Biochemist: The target is a bacterial BrnT family toxin: MRCTFEWDEKKNLTNQKKHGISFEEAQYAFADKKKIILFDLIHSKSEKRYFCITQIKRGIITVRFTYRTKKLRIFGAAFWRAGRKKYLVR

The starting design is a 69-residue minibinder: NLSKEERKEQKRLLKIILPDVKEEIRYLRRLKKERPGDAEDIENDLEYFISLKADIEKSIQILEELEKQ

Structure prediction before any mutation:
Amino acid sequence: MRCTFEWDEKKNLTNQKKHGISFEEAQYAFADKKKIILFDLIHSKSEKRYFCITQIKRGIITVRFTYRTKKLRIFGAAFWRAGRKKYLVR
Amino acid sequence: NLSKEERKEQKRLLKIILPDVKEEIRYLRRLKKERPGDAEDIENDLEYFISLKADIEKSIQILEELEKQ
Repeated sequence: MRCTFEWDEKKNLTNQKKHGISFEEAQYAFADKKKIILFDLIHSKSEKRYFCITQIKRGIITVRFTYRTKKLRIFGAAFWRAGRKKYLVR
Repeated sequence: NLSKEERKEQKRLLKIILPDVKEEIRYLRRLKKERPGDAEDIENDLEYFISLKADIEKSIQILEELEKQ
């Protein structure tokens, strides 16, 4: 499935400074076949939120995003430092 | 929009991942004390995972409420 990505560029710059990862790099992980997407089911009263766990060359990341029709809006990304192995275990 | 079966699977996965997020938060708090020179970077990551924890907890709560309908 093809998706268009978007983000606030000021948040992208801030995320790079705070977490050492850009949203350009984070969106690239969505193309990775190893990605795991977890859905946040929200009633109409709540903001829909999702997160993606994926491994990239530099480590395991989580990417926070909201979903609209055919668009993924990225608003955060960070590397896991400690707990990455548990979600890979059956 | 998810089926009943899909909602149960998402809840199962979120409950598996939630302890890992809690452990990441505990690890980052310990690391911040051990590495004062890195405290700002660690605090930034800590804020990220605390926010993620809240989202996961809310998602589980919503899924549990839907399951009871």

Where do they meet?

Structural biologist: Binder helices 1 and 2 lie across the target's strands, which carry L38, F51, I53, T62 and R64. Around these are target K18, H19 and L41 in helices, and W80, R81 and A82 in a loop. Every structure and binding effect here is a computational prediction, not a measurement.

Biochemist: Is binding gained or reduced with E24A in the binder?

Structural biologist: Reduced, in the prediction. E24, in helix 1, rests against target W80 and R81 and hydrogen-bonds to the backbone of R81 and A82. Alanine cannot make those bonds and only grazes W80, while binder L28 also loses R81. The start remains the running best.

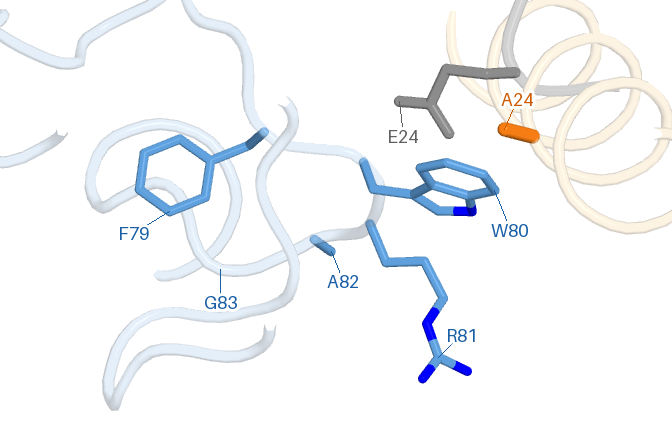
E24A near target W80, R81 and A82, with the old side chain gray, the new one orange and target residues blue. Dashes in these pictures mark polar contacts in a single prediction; a bond that most other predictions lack is treated as absent in the text.

Biochemist: What's the effect of L52Y?

Structural biologist: Strongly negative, as modelled. L52, in helix 2, sits against target F51, and with tyrosine there is no reliable binding arrangement. Its hydroxyl-tipped ring may be too long for the space.

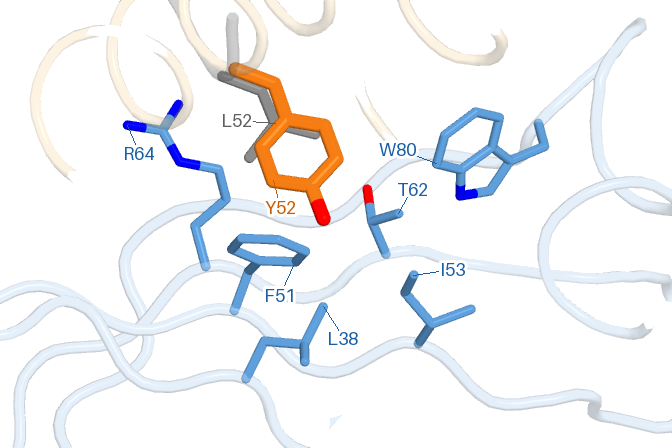
L52Y overlaid on the earlier pose, near target F51, I53, T62 and W80.

Biochemist: Do I17G, F49A and L52V together improve or spoil binding?

Structural biologist: They're predicted to spoil it badly, leaving no convincing complex. I17 covers target L38 and I53, F49 meets target F79 and W80, and L52 meets target F51. All shrink, presumably stripping away hydrophobic contact, but I can't separate their effects.

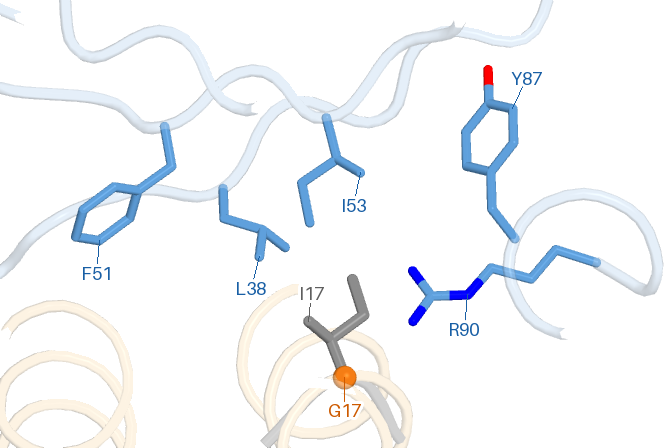
I17G near target L38, F51 and I53.

Biochemist: How does E24Y change affinity?

Structural biologist: It's expected to lower it sharply, and the binder's placement becomes uncertain. A bulky ring probably cannot reproduce the carboxylate's bonds to the backbone of target R81 and A82.

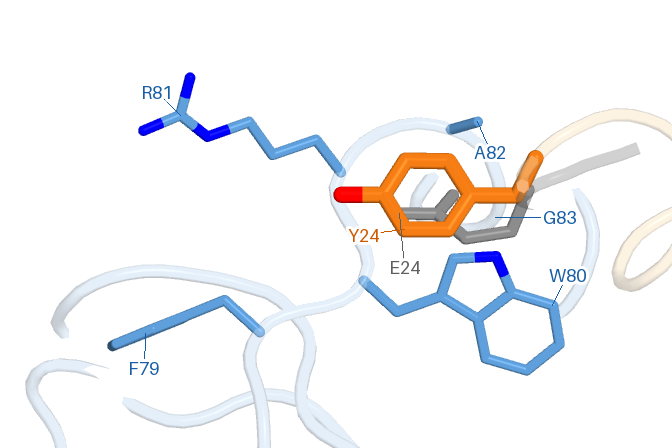
E24Y near target W80, R81 and A82.

Biochemist: Would I17W make a stronger or weaker candidate?

Structural biologist: Much weaker, by prediction, with no dependable pose. Tryptophan is still hydrophobic, but it may overfill the space that isoleucine occupies in helix 1, against target L38 and I53.

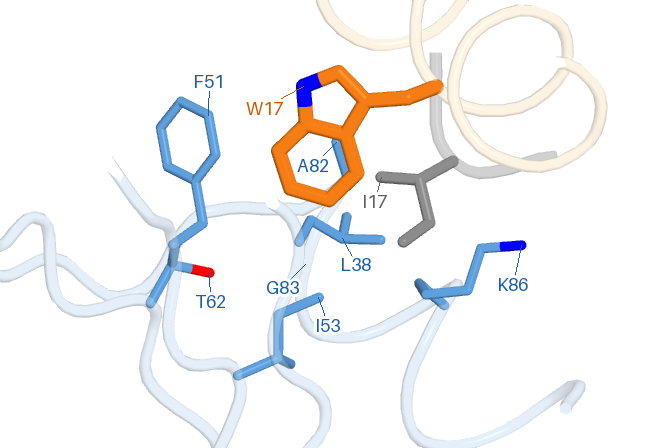
I17W near target L38, F51 and I53.

Biochemist: Is binding gained or reduced with L2Y, Q10M and D45E?

Structural biologist: Greatly reduced in the model, which finds no trustworthy fit. L2, in a loop, only brushes target L41. Q10 hydrogen-bonds to the backbone of target F39, which methionine cannot mimic. D45 bonds to target H19 and forms a salt bridge with R81; glutamate keeps the charge but may overreach. Any of them could be responsible.

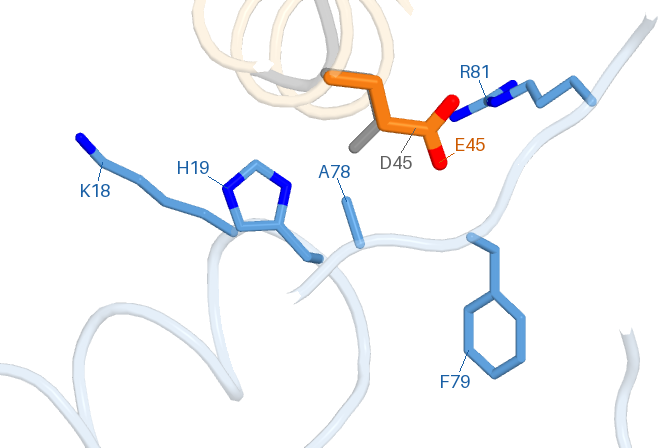
D45E overlaid on the earlier pose, near target H19 and R81.

Biochemist: And the effect of L52Q?

Structural biologist: Neutral, as computed. Glutamine trades leucine's contact with target F51 for one with T62, so a flexible, uncharged polar side chain seems tolerable here. The start is still the running best.

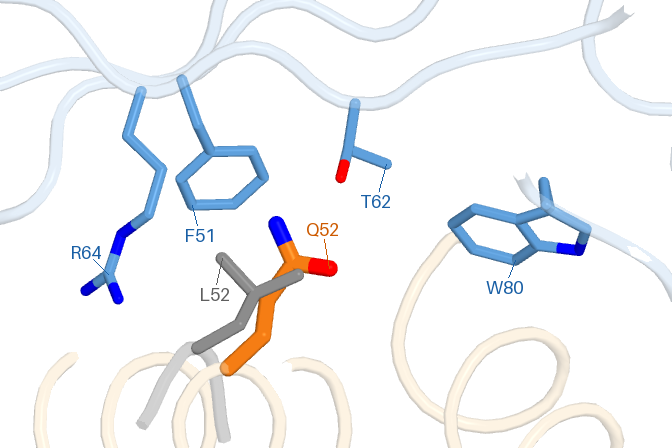
L52Q near target F51 and T62.

Biochemist: Does the L28W, N44Q, S51Y mutant improve or spoil binding?

Structural biologist: It's predicted to spoil it severely, with no clear docking. L28 lies against target R81, N44 against target K18, and S51 just reaches target R64. All grow, so crowding is plausible, though I can't say where.

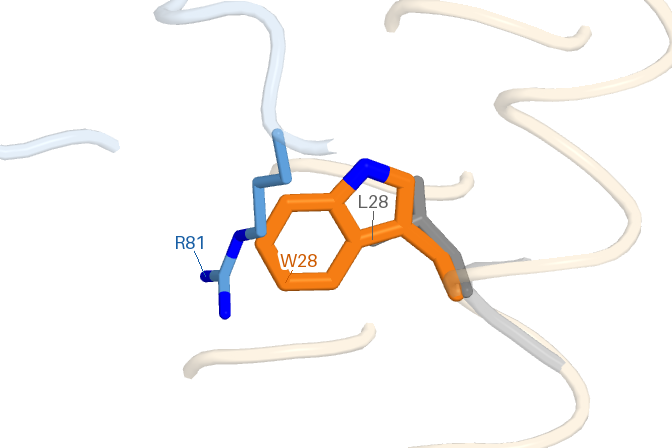
L28W overlaid on the earlier pose, beside target R81.

Biochemist: How do E23K, L28Y and L52E change affinity?

Structural biologist: Predicted affinity falls steeply, and no credible complex emerges. E23K reverses the charge that pairs with target K86, L28Y adds bulk by target R81, and L52E puts a charge against target F51. Each is a possible cause.

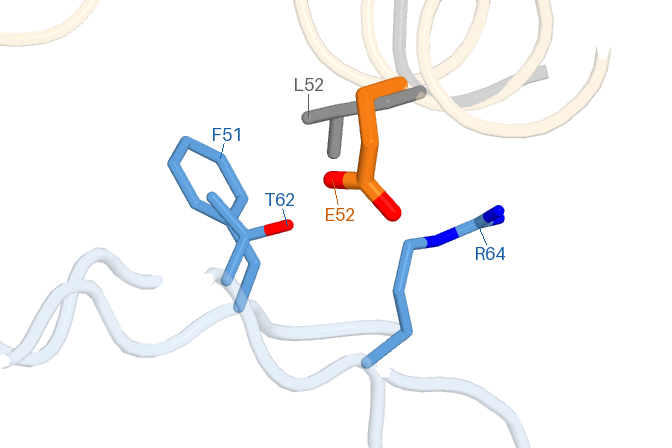
L52E overlaid on the earlier pose, near target F51, T62 and R64.

Biochemist: Is the E24A, D45S, Y48E mutant a stronger or weaker candidate?

Structural biologist: Far weaker in the prediction, without a settled position. It removes both acids that engage target R81. It also loses Y48, whose ring nestles among target H19, T62, R64, A77 and A78 and whose hydroxyl bonds to T62. E24A is unfavorable alone, and the others probably compound it.

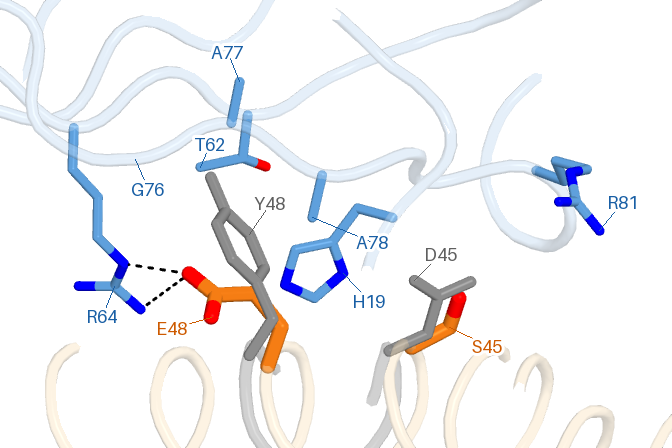
Y48E and D45S near target H19, T62, R64 and R81.

Biochemist: Is binding gained or reduced with L52F?

Structural biologist: Gained, the model says. Phenylalanine keeps target F51 and also reaches I53, T62 and W80, although binder D55 loses its salt bridge to target R64. The ring seems to fill a largely hydrophobic pocket, perhaps leaving no room for tyrosine's extra hydroxyl. This mutant becomes the running best.

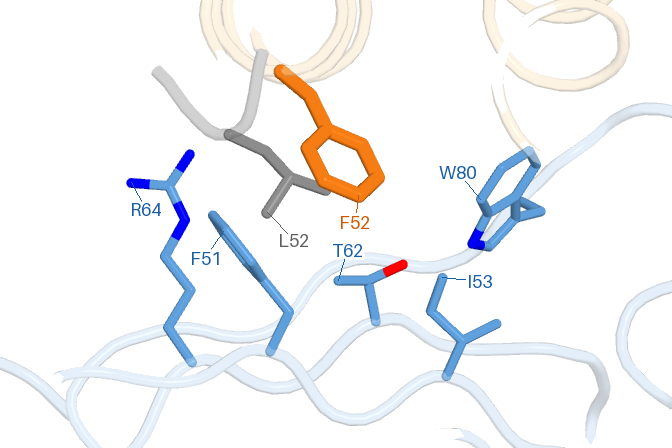
L52F among target F51, I53, T62 and W80.

Biochemist: What's the effect of adding Y48F?

Structural biologist: Positive, as predicted. The helix 2 ring stays against target H19, T62, R64 and A78, and picks up A77. Binder D55 regains its salt bridge to target R64 and now touches D40 and F51. In the L52F design, tyrosine no longer shows its bond to target T62, so the hydroxyl may have become a burden. We carry both phenylalanines forward.

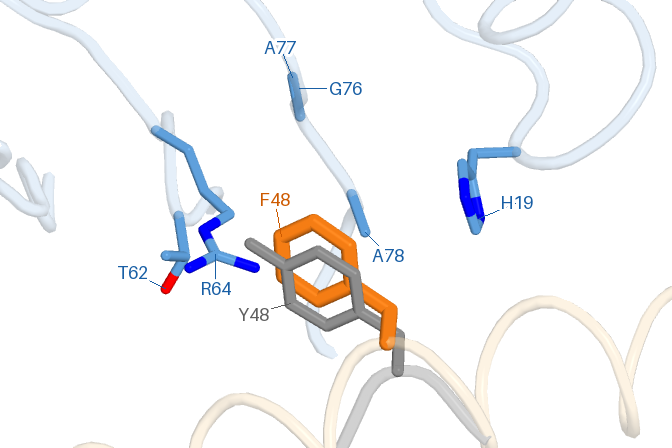
Y48F among target H19, T62, R64, A77 and A78.

Biochemist: Do E24A, L28V and L63M improve or spoil binding?

Structural biologist: They're expected to spoil it considerably. V28 still touches target R81 and M63 still touches target L41, but A24 keeps only target W80, losing the backbone bonds. New contacts from binder D45 to target R81 and binder S51 to target R64 apparently don't compensate. E24A is my suspect, though the others may contribute.

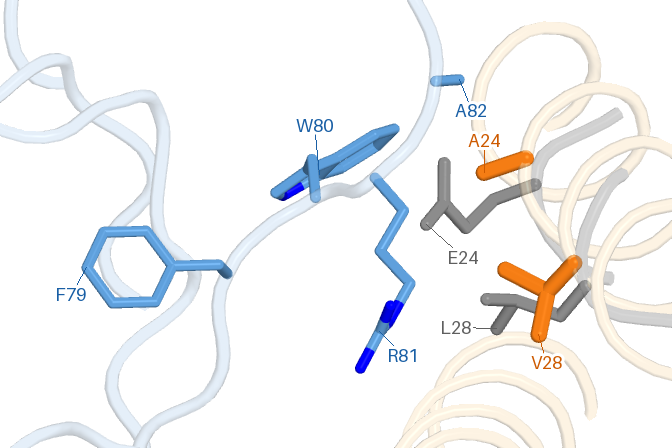
E24A and L28V near target W80, R81 and A82.

Biochemist: How does K58R change affinity?

Structural biologist: Predicted affinity is about unchanged. Both long, positive side chains lean on target I42 from helix 2. The running best keeps lysine.

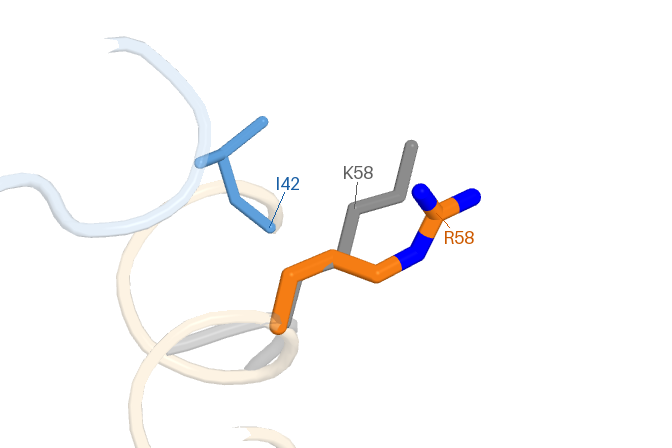
K58R beside target I42.

Biochemist: Would Q10M, L28F and F48L make a stronger or weaker candidate?

Structural biologist: Much weaker, as modelled, with no reliable pose. Methionine cannot replace Q10's bonds, now to the backbone of target I37 and F39. F28 adds bulk by target R81, and L48 gives up the flat ring between target H19 and R64. Their separate costs are unknown.

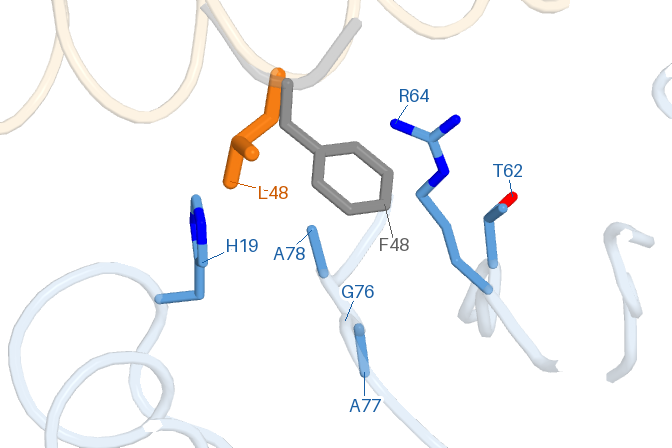
F48L overlaid on the earlier pose, near target H19, T62 and R64.

Biochemist: Is binding gained or reduced with I62K?

Structural biologist: Neither, by prediction. Late in helix 2, lysine keeps target L41 but loses I42, while binder S51 gains a hydrogen bond to target R64. Its carbon chain may partly stand in for isoleucine. The running best stays as it is.

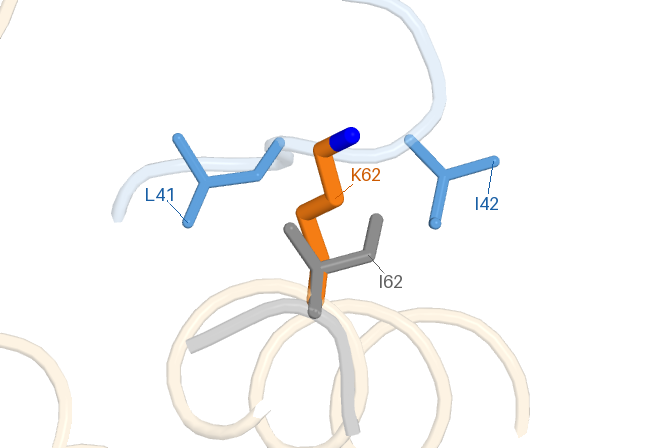
I62K beside target L41 and I42.

Biochemist: What's the effect of E9Q, L14H and K58R?

Structural biologist: Positive, as computed. In helix 1, H14 keeps leucine's contact with target L38 and adds a hydrogen bond to the backbone of F39. Binder I56 also reaches target L38. Position 9 has no consistent contact before or after, and R58 stays on target I42. K58R alone is neutral and histidine's bond is a plausible explanation, but L14H is never tested alone. All three enter the running best.

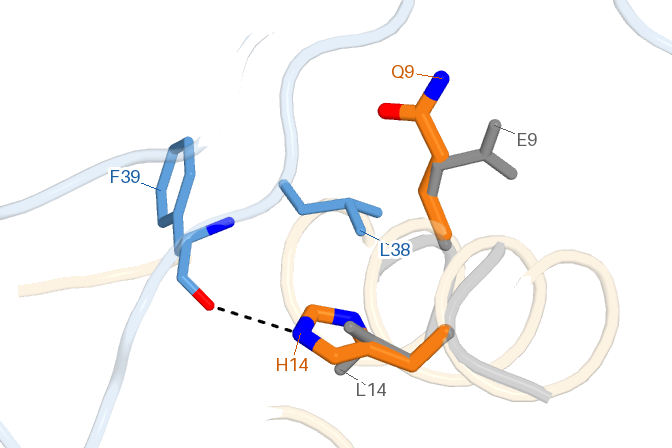
L14H and E9Q, with target L38 and F39.

Biochemist: Does E24W improve or spoil binding?

Structural biologist: It's predicted to spoil it badly, leaving the complex ill-defined. Like alanine and tyrosine, tryptophan lacks the carboxylate that accepts hydrogen bonds from the backbone of target R81 and A82, and its bulk may add to the trouble.

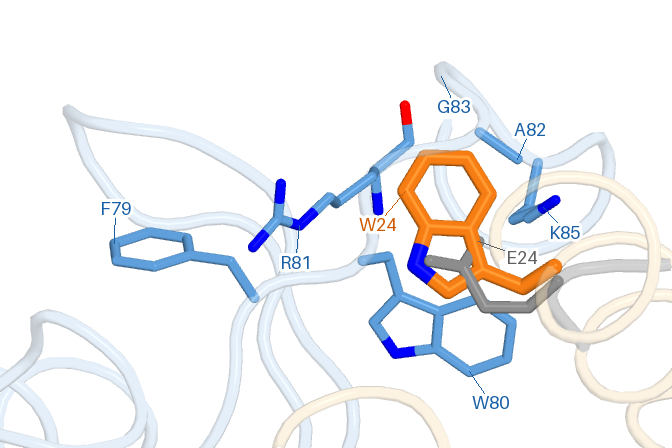
E24W overlaid on the earlier pose, near target W80, R81 and A82.

Biochemist: How does R58V change affinity?

Structural biologist: It's expected to leave it about the same. Valine touches target I42 as arginine does, suggesting that this contact needs neither length nor charge. Arginine stays.

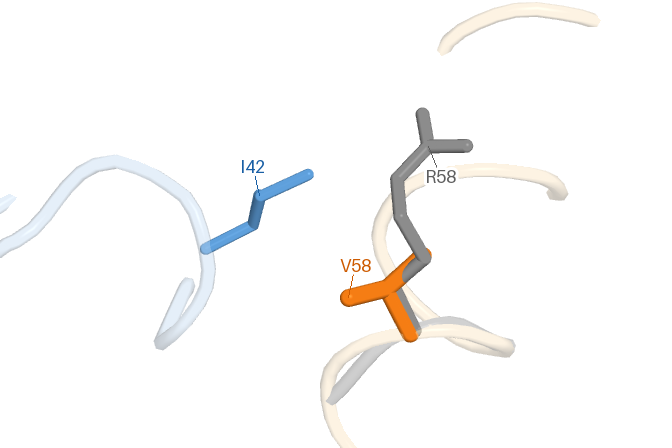
R58V beside target I42.

Biochemist: Which design is best overall?

Structural biologist: The one carrying E9Q, L14H, Y48F, L52F and K58R. It has a confidently modelled interface and is predicted to bind far better than the start: NLSKEERKQQKRLHKIILPDVKEEIRYLRRLKKERPGDAEDIENDLEFFISFKADIERSIQILEELEKQ

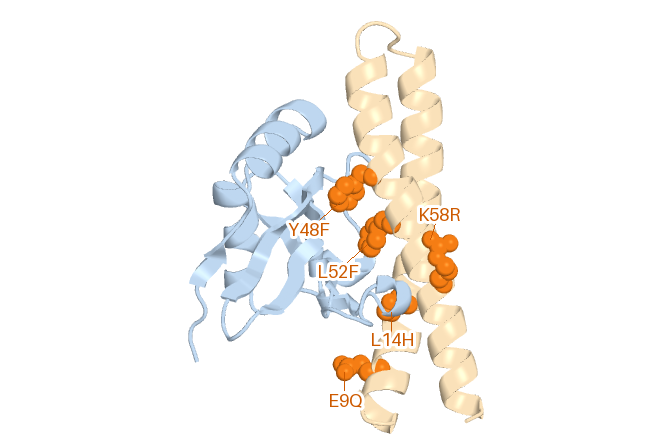
The final complex, with the target pale blue, the binder pale orange and side chains that differ from the start as orange spheres.

Biochemist: What does this target want from a binder?

Structural biologist: The predictions favor a hydrophobic center with polar anchors around it. On helix 2, that means phenylalanine at 52, against target L38, F51, I53, T62 and W80, and at 48, against target H19, T62, R64, A77 and A78. On helix 1, they favor a moderately sized isoleucine at 17, over target L38 and I53, and glutamate at 24, bonded to the backbone of target R81 and A82.

The favored design also has Q10 and H14 bonding to the backbone of target F39, D45 pairing with target R81, and F49 against target F79 and W80, though the evidence for these comes only from combined substitutions. Binder positions 58 and 62 look permissive.

The predictions argue against tyrosine at 52, tryptophan at 17, and alanine or large aromatics at 24. Aromatics at 28 are suspect too, but are never tested alone.